A minibinder against translation initiation factor 5A

We began with a helical minibinder of 69 residues, seated against strands and loops of its target, translation initiation factor 5A from Methanococcus aeolicus. All structures and binding outcomes here were computed predictions, and nothing was measured.

The target: MPGTKPVELGSLKVGQYIVIDEVPCRIVDMTKSKPGKHGGAKIRLTAMGLFENVKKEHVGPTSSRADVPLIDKRKGQVLSIMGDLVQIMDLETFDTLEIPMPEDVEEIDSGMEVEYFEAVGRYKITRVISK

The starting binder: HMSEEEEAQEVEDKRIIREPLSDALEALAKNGGSMSEEDIVAEMEKDPKGREAAEKFERMVARKKAKAQ

Predicted structure:
């Protein structure tokens, strides 16, 4: 999957990111177990989608491959509100983007500065920096 | 594929654009409502010192639109 890097599953911790079933997620719970004296350790994790309100679970050996989404945090200024979309201008690249209005952030209006991120070709506004 | 020379020019253009753009966005935000790229350029051009920045900003936006097509 483009925009990801491979890591060893056992290297991940709660609060880090993982792609499960092509869904980029943040790990919220993680347990390790050894299923026998000679068996390799296994990890059971629970993660929440970065863009959707979905819960994902994954079980695998600590040595197995996991894909971690590359997260690009950026700042932008709100140009306009377009129904369910927020039009922003990135303050570093000057690109204009239309990003879904987040459900879990304070009211967003034109002229505000916001923090947002890009992962796997998708965007989400995470907080208001200044009004 | 950008050359080293093109990258250096883009960095310099962004440096020239950044402060007048920030001032224009702040001014437009105080007036409320939405703002378009045309509104931003017009606001930058109100100050003679901002006209060079507005020209470079407008060209940069036009180049990005052309590449996206």
């Amino acid at each position: 999957m483009p925009g990801t890097k491979p890591v060893e599953l056992g290297s991940l911790k709660v609060g880090q990111y993982i792609v499960i079933d092509e869904v980029p997620c943040r790990i919220v719970d993680m347990t390790k177990s050894k299923p026998g004296k000679h068996g390799g350790a296994k990890i059971r994790l629970t993660a929440m989608g970065l863009f959707e309100n979905v819960k994902k679970e994954h079980v695998g050996p600590t040595s197995s491959r996991a894909d971690v989404p590359l997260i690009d945090k950026r700042k932008g200024q709100v140009l306009s509100i377009m129904g369910d979309l927020v039009q922003i201008m990135d303050l570093e690249t000057f690109d204009t983007l239309e990003i879904p209005m987040p459900e879990d952030v304070e009211e967003i209006d034109s002229g505000m500065e916001v923090e947002y991120f890009e992962a796997v070709g998708r965007y989400k506004i995470t907080r208001v920096i200044s009004k | 594929h950008m050359s080293e020379e093109e990258e250096a020019q883009e960095v310099e253009d962004k440096r020239i654009i950044r402060e007048p753009l920030s001032d224009a966005l702040e001014a437009l935000a105080k007036n409320g409502g939405s703002m378009s790229e045309e509104d931003i350029v017009a606001e930058m051009e109100k100050d003679p010192k901002g006209r060079e920045a507005a020209e470079k900003f407008e060209r940069m936006v036009a180049r990005k639109k052309a590449k996206a097509q």

The binder's Lys14, Ile17 and Leu21 in helix 1, with Met60 in helix 3, gathered around target Phe94, while Leu21 and Phe57 met target Met89. Farther along helix 1, Leu25 lay against target Gln77 and Ala29 against target Gly111. In a binder loop, Gly33 hydrogen-bonded to target Ser110, Ser34 touched target Ser80, and Met35 held target Leu79. Binder Lys64 formed a salt bridge with target Asp95. Each variant was built on the best design so far, the incumbent, and compared with it.

1. The predicted verdict on Met35→Trp in the loop with Met60→Leu in helix 3 was that binding probably worsened. Met35 had both packed against target Leu79 and bonded to it backbone to backbone, and Met60 had rested on target Phe94. The variant could not be placed reliably, so a need for methionine's flexibility was only a guess. The starting design stayed.

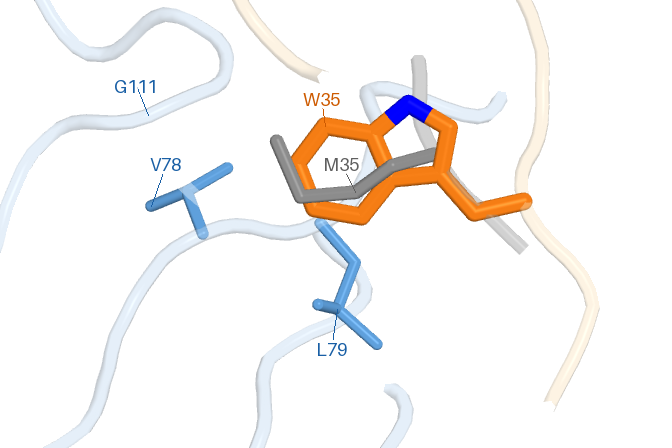
Met35→Trp is shown near target Val78, Leu79 and Gly111, with the old side chain gray, the new one orange and the target's residues blue. Only one of the repeated predictions is pictured each time, with dashes for its possible hydrogen bonds; the text counts only contacts that most of the models share.

2. From what the model said, Ser34→Leu in the loop with Glu37→Ile in helix 2 likely had little effect on binding. Leu34 gave up the contact with target Ser80, and Ile37 only grazed target Leu79 and Thr96. The loop lost its hydrogen bonds to target Ser110 and Leu79, perhaps offset by Met35 settling against target Gly111. Neither substitution was kept.

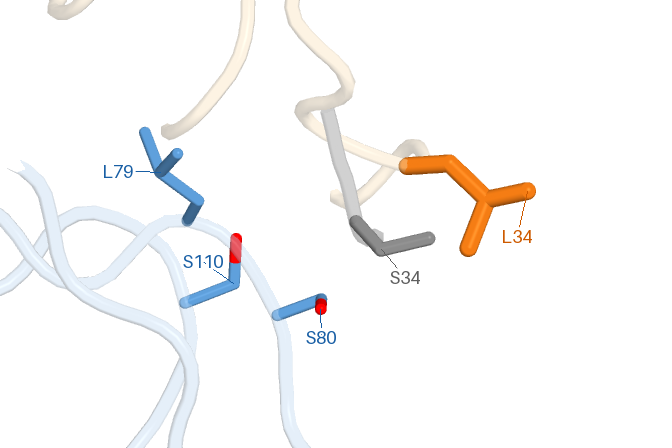
Ser34→Leu is shown with target Leu79, Ser80 and Ser110.

3. Ser22→Thr in helix 1 and Val61→Gln in helix 3 strengthened predicted binding. Neither old residue had made a lasting contact. Thr22 now brushed target Gln77 and Leu91, and the longer, polar Gln61 hydrogen-bonded to the backbone of target Phe94. Binder Arg18 also bonded to the backbone of target Leu91. These gains may have outweighed contacts lost from the binder's loop, and the pair entered the incumbent together.

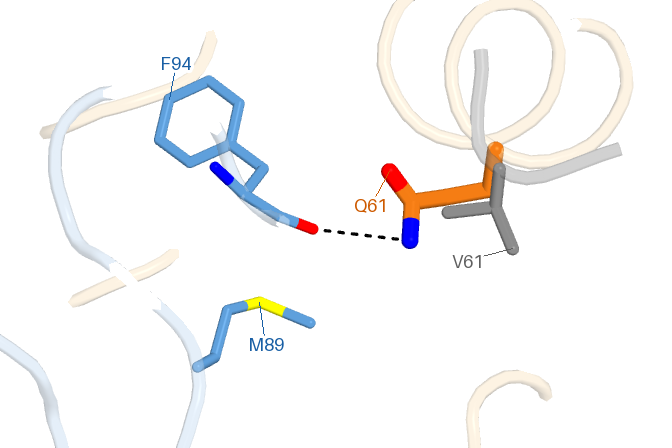
Val61→Gln appears beside target Met89 and Phe94.

4. The model said that Lys14→Ala with Gln61→Trp weakened the interface. The short Ala14 scarcely reached target Phe94, where lysine had packed. Trp61 exchanged the hydrogen bond for packing against target Leu79, Met89 and Thr96, while binder Leu21 came off target Met89. The new bulk apparently did not repay those losses, and the incumbent stood.

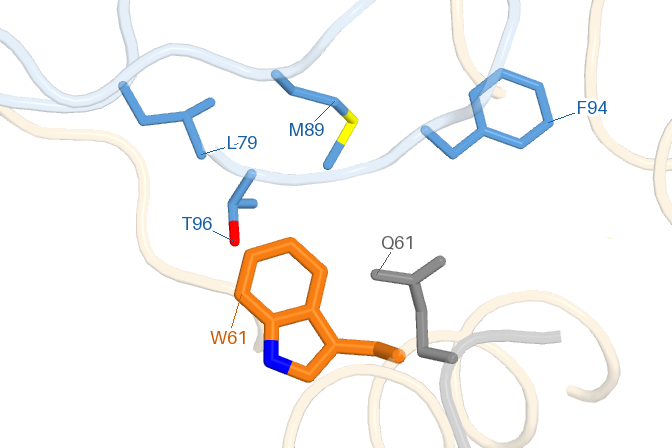
Gln61→Trp is drawn among target Leu79, Met89, Phe94 and Thr96.

5. Lys56→Ala and Lys67→Arg, both in helix 3, left predicted binding about unchanged. Neither position engaged the target consistently, before or after. Elsewhere, the gains included a salt bridge from binder Lys14 to target Glu92, while Gln61 lost its bond to target Phe94. The substitutions were set aside.

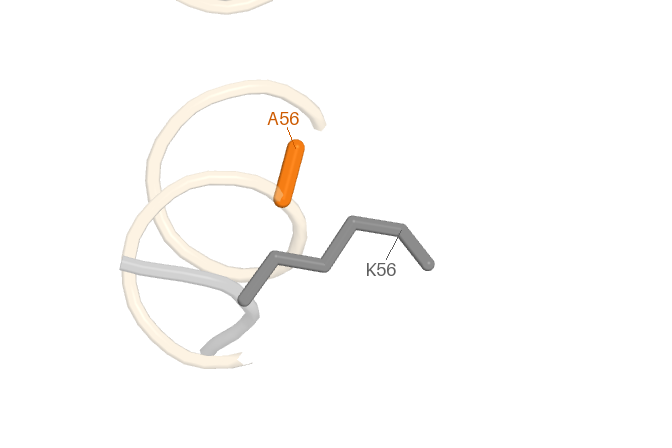
Lys56→Ala is shown with no target residue near enough to draw.

6. The variant with Ile17→Trp and Met35→Glu lost a great deal of predicted affinity. Ile17 had lain against target Phe94 and Met35 against target Leu79, but now no dependable binding arrangement emerged. Crowding at the first site or a charge at the second could have spoiled the hydrophobic packing. Both were dropped.

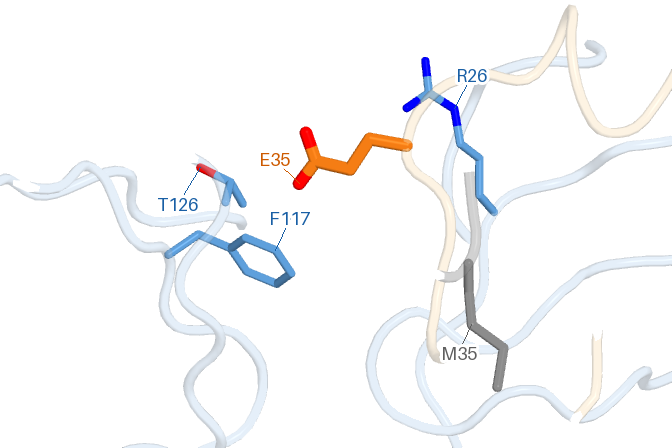
Met35→Glu is shown near target Arg26, Phe117 and Thr126, with the old binder overlaid on the new pose.

7. For Ile17→Tyr with Leu25→His, the computed verdict was much worse binding. The old aliphatic side chains had covered target Phe94, Gln77 and Leu79, and with larger or more polar rings in their place the binder's position became uncertain. An aromatic residue at 17 had again accompanied a large loss, though it was never tested alone. The incumbent remained.

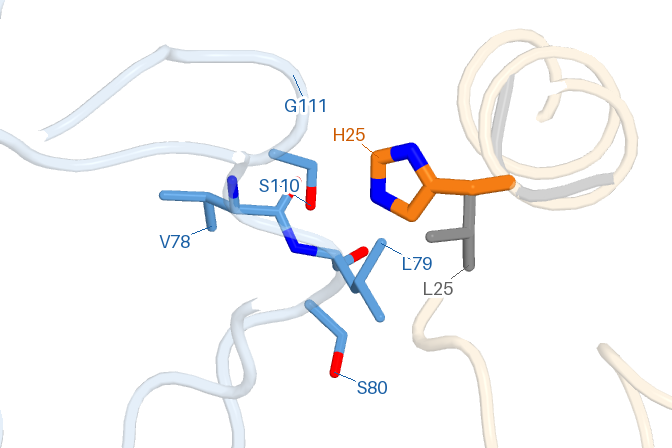
Leu25→His is shown near target Val78, Leu79, Ser80, Ser110 and Gly111, with the old binder superimposed on the new pose.

8. By the model's account, Arg18→Asn in helix 1 with Gln61→Met likely diminished binding severely. Arg18 and Gln61 had bonded to the target backbone at Leu91 and Phe94. Asparagine's shorter reach and methionine's lack of a side-chain hydrogen-bond donor were plausible causes, but there was no trustworthy complex to check. The pair was discarded.

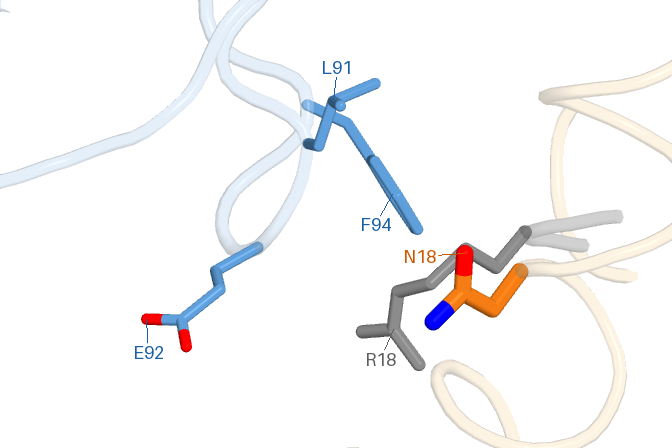
Arg18→Asn appears with target Leu91, Glu92 and Phe94.

9. Arg18→Trp and Thr22→Tyr, a turn apart in helix 1, strengthened modelled binding. Trp18 gave up arginine's bond to the backbone of target Leu91 and leaned on target Phe94. Tyr22 took over that bond and packed against the same leucine, which threonine had only skimmed. The binder's loop also regained its contact with target Ser80 and its bond to target Leu79. The rings probably suited this hydrophobic patch, and both were carried forward.

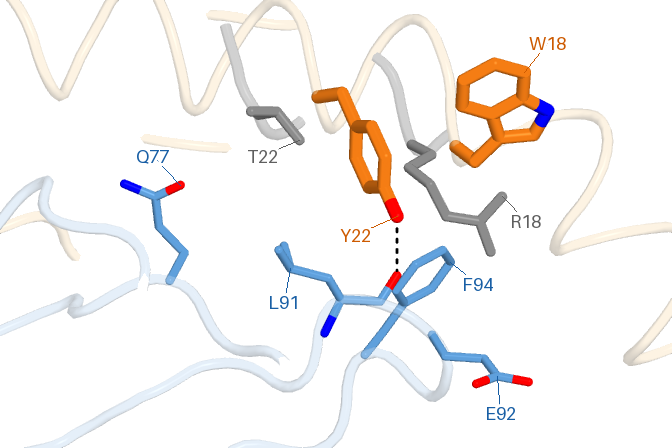
Arg18→Trp and Thr22→Tyr are shown with target Gln77, Leu91, Glu92 and Phe94.

10. The model indicated that Trp18→Arg with Tyr22→Ser weakened the interface. Arg18 bonded to the backbone of target Leu91 and formed a salt bridge with target Glu92, while Ser22 hydrogen-bonded to target Gln77. These polar contacts seemingly fell short of replacing the aromatic packing against target Leu91 and Phe94. The incumbent kept Trp18 and Tyr22.

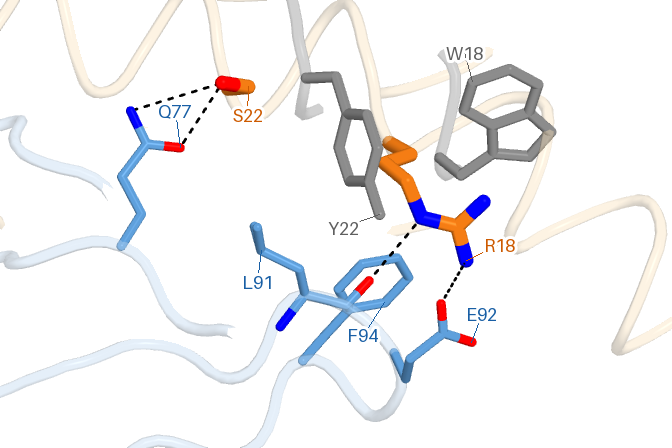
Trp18→Arg and Tyr22→Ser are drawn with target Gln77, Leu91, Glu92 and Phe94.

11. Ser34→Lys and Phe57→Ile sharply weakened predicted binding. Ser34 had touched target Ser80, Phe57 had lain on target Met89, and the variant found no convincing seat. Because position 34 had earlier tolerated leucine, suspicion fell on the lost pairing of an aromatic ring with methionine, although lysine's charge could also have mattered. Neither was retained.

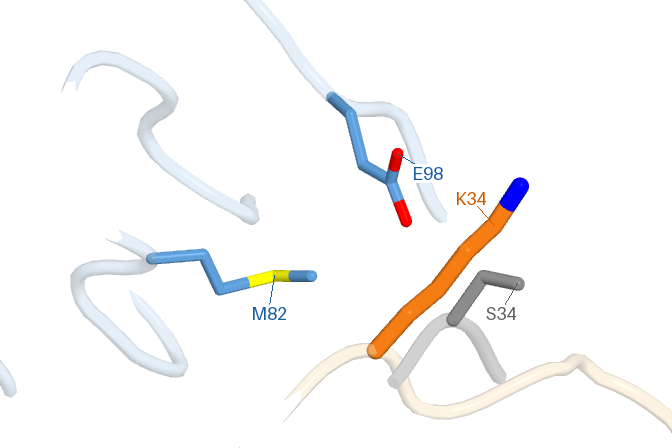
Ser34→Lys is shown near target Met82 and Glu98, with the old binder overlaid on the new pose.

12. The variant carrying Ala29→Leu and Met60→Ser lost much of its computed affinity. Ala29 had fitted against target Gly111, while Met60 by then only grazed target Thr93 and Phe94. Leucine may have been too large for so close an approach, but the modelled complex was too uncertain to tell. The incumbent held.

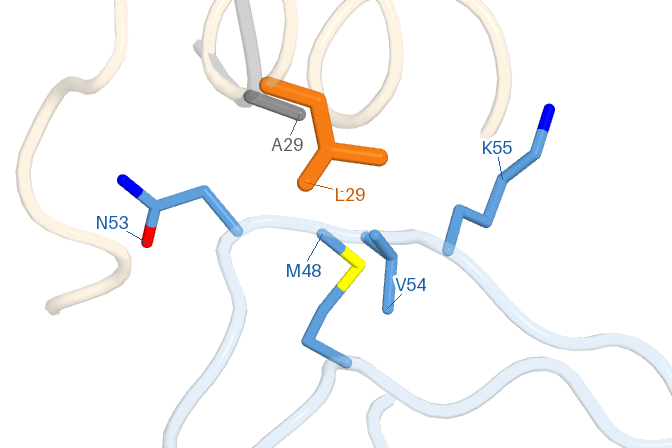
Ala29→Leu is shown near target Met48, Asn53, Val54 and Lys55, with the old binder superimposed on the new pose.

13. The predicted verdict on Trp18→Arg with Asp39→Ser in helix 2 was improved binding. Arg18 traded packing against target Phe94 for a salt bridge with target Glu92, while position 39 had no regular partner in either form. Binder Leu25 gained target Met89, and Met35 gained target Gln77 and Gly111 but lost its backbone bond. Arginine had returned with Tyr22 intact, which hinted that Ser22 had been the liability in variant 10, though Asp39→Ser might have contributed here. This became the incumbent.

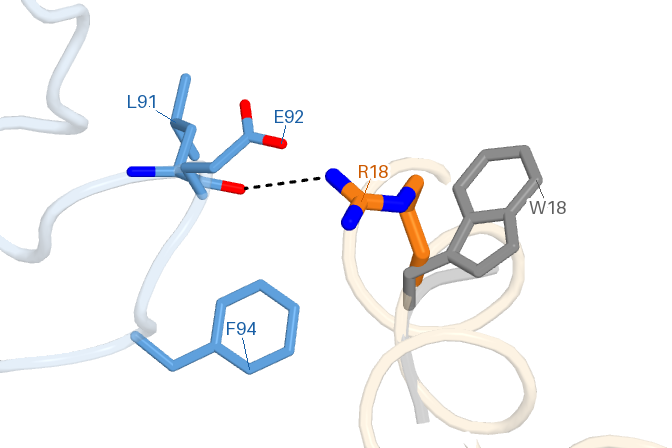
Trp18→Arg appears beside target Leu91, Glu92 and Phe94.

14. According to the model, Tyr22→Ser with Ala29→Pro likely reduced binding greatly. Tyrosine's hold on target Leu91 and alanine's fit against target Gly111 vanished, and neither replacement made a stable contact. Binder Leu21 and Leu25 also left target Met89. Proline, lacking a backbone NH, may have distorted helix 1 as well. The variant was not kept.

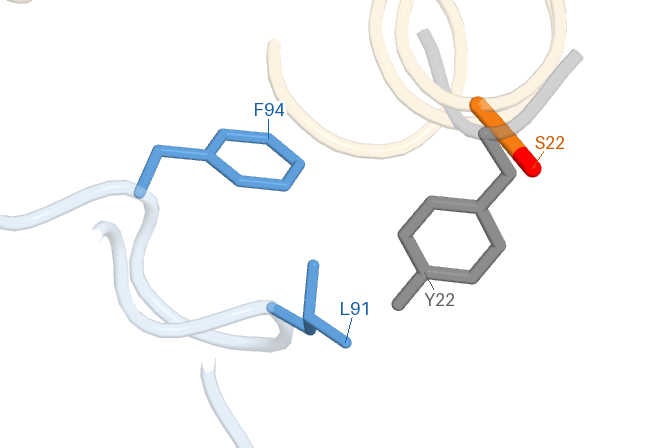
Tyr22→Ser is shown with target Leu91 and Phe94.

15. Tyr22→Thr and Glu26→Arg, both in helix 1, slightly strengthened predicted binding. Position 22 shifted from target Leu91 to target Gln77, which Thr22 engaged through packing and through backbone and side-chain hydrogen bonds. Glu26 had lacked a steady partner, whereas Arg26 formed a salt bridge with target Glu113. Together these probably just outweighed the loss of tyrosine's contacts, and both were adopted.

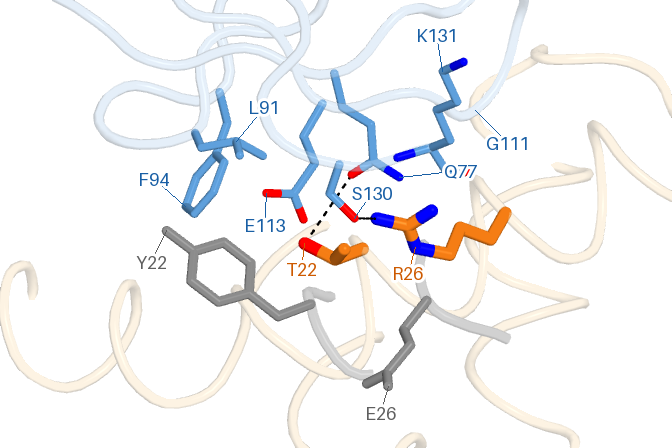
Tyr22→Thr and Glu26→Arg are drawn with target residues including Gln77, Leu91 and Glu113.

16. The model said that Val11→Glu with Asp23→Pro, both in helix 1, left the interface about as strong. Neither old residue had engaged the target, nor did Pro23, but Glu11 brought a like charge near target Glu92. Thr22 lost its side-chain bond to target Gln77. New packing by Arg18 and Thr22 around target Leu91 may have compensated, though the contacts did not explain why proline was tolerated in the helix. The incumbent stayed.

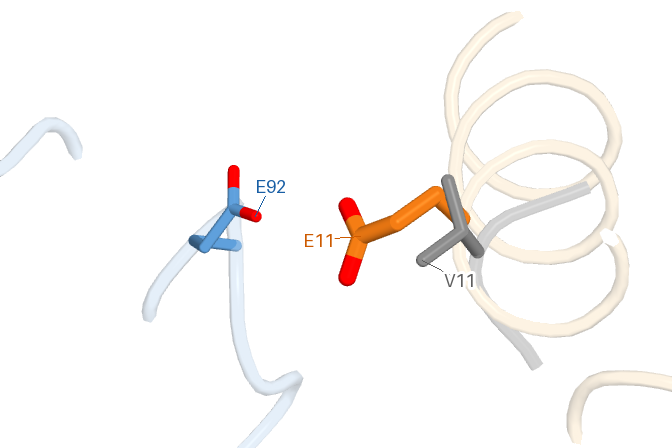
Val11→Glu appears next to target Glu92.

The best design overall was variant 15, predicted to bind far better than the start and with a confidently modelled interface. It carried Ser22→Thr, Glu26→Arg, Asp39→Ser and Val61→Gln, with Arg18 restored.

Its sequence: HMSEEEEAQEVEDKRIIREPLTDALRALAKNGGSMSEESIVAEMEKDPKGREAAEKFERMQARKKAKAQ

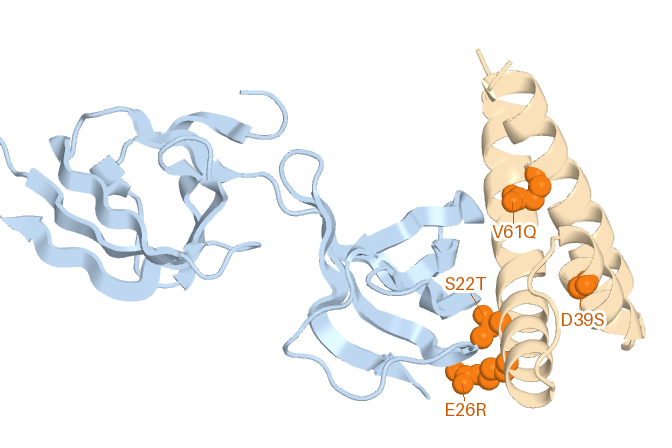
The whole final complex is shown with the target pale blue, the binder pale orange and the side chains that differ from the start as orange spheres.

What, then, did this target want from a binder? The predictions favored a hydrophobic core over target Phe94, Met89 and Leu79, supplied by binder Ile17, Leu21, Leu25, Met35, Phe57 and Met60, along with the long side chain of Lys14 and a small Ala29 near target Ser110 and Gly111. Around it, they favored positive residues facing the target's acids: binder Arg18, Arg26 and Lys64 opposite target Glu92, Glu113 and Asp95, respectively. Binder Gln61 offered a hydrogen bond to the target backbone, and position 22 suited either threonine against target Gln77 or tyrosine against target Leu91.

The predictions disfavored variants with aromatic rings at binder position 17, histidine at 25, leucine or proline at 29, tryptophan or glutamate at 35, hydrophobic replacements at 61, or a return to serine at 22. The same went for alanine at 14, asparagine at 18, isoleucine at 57 and serine at 60. Because the substitutions came in pairs, each of these preferences remained an inference.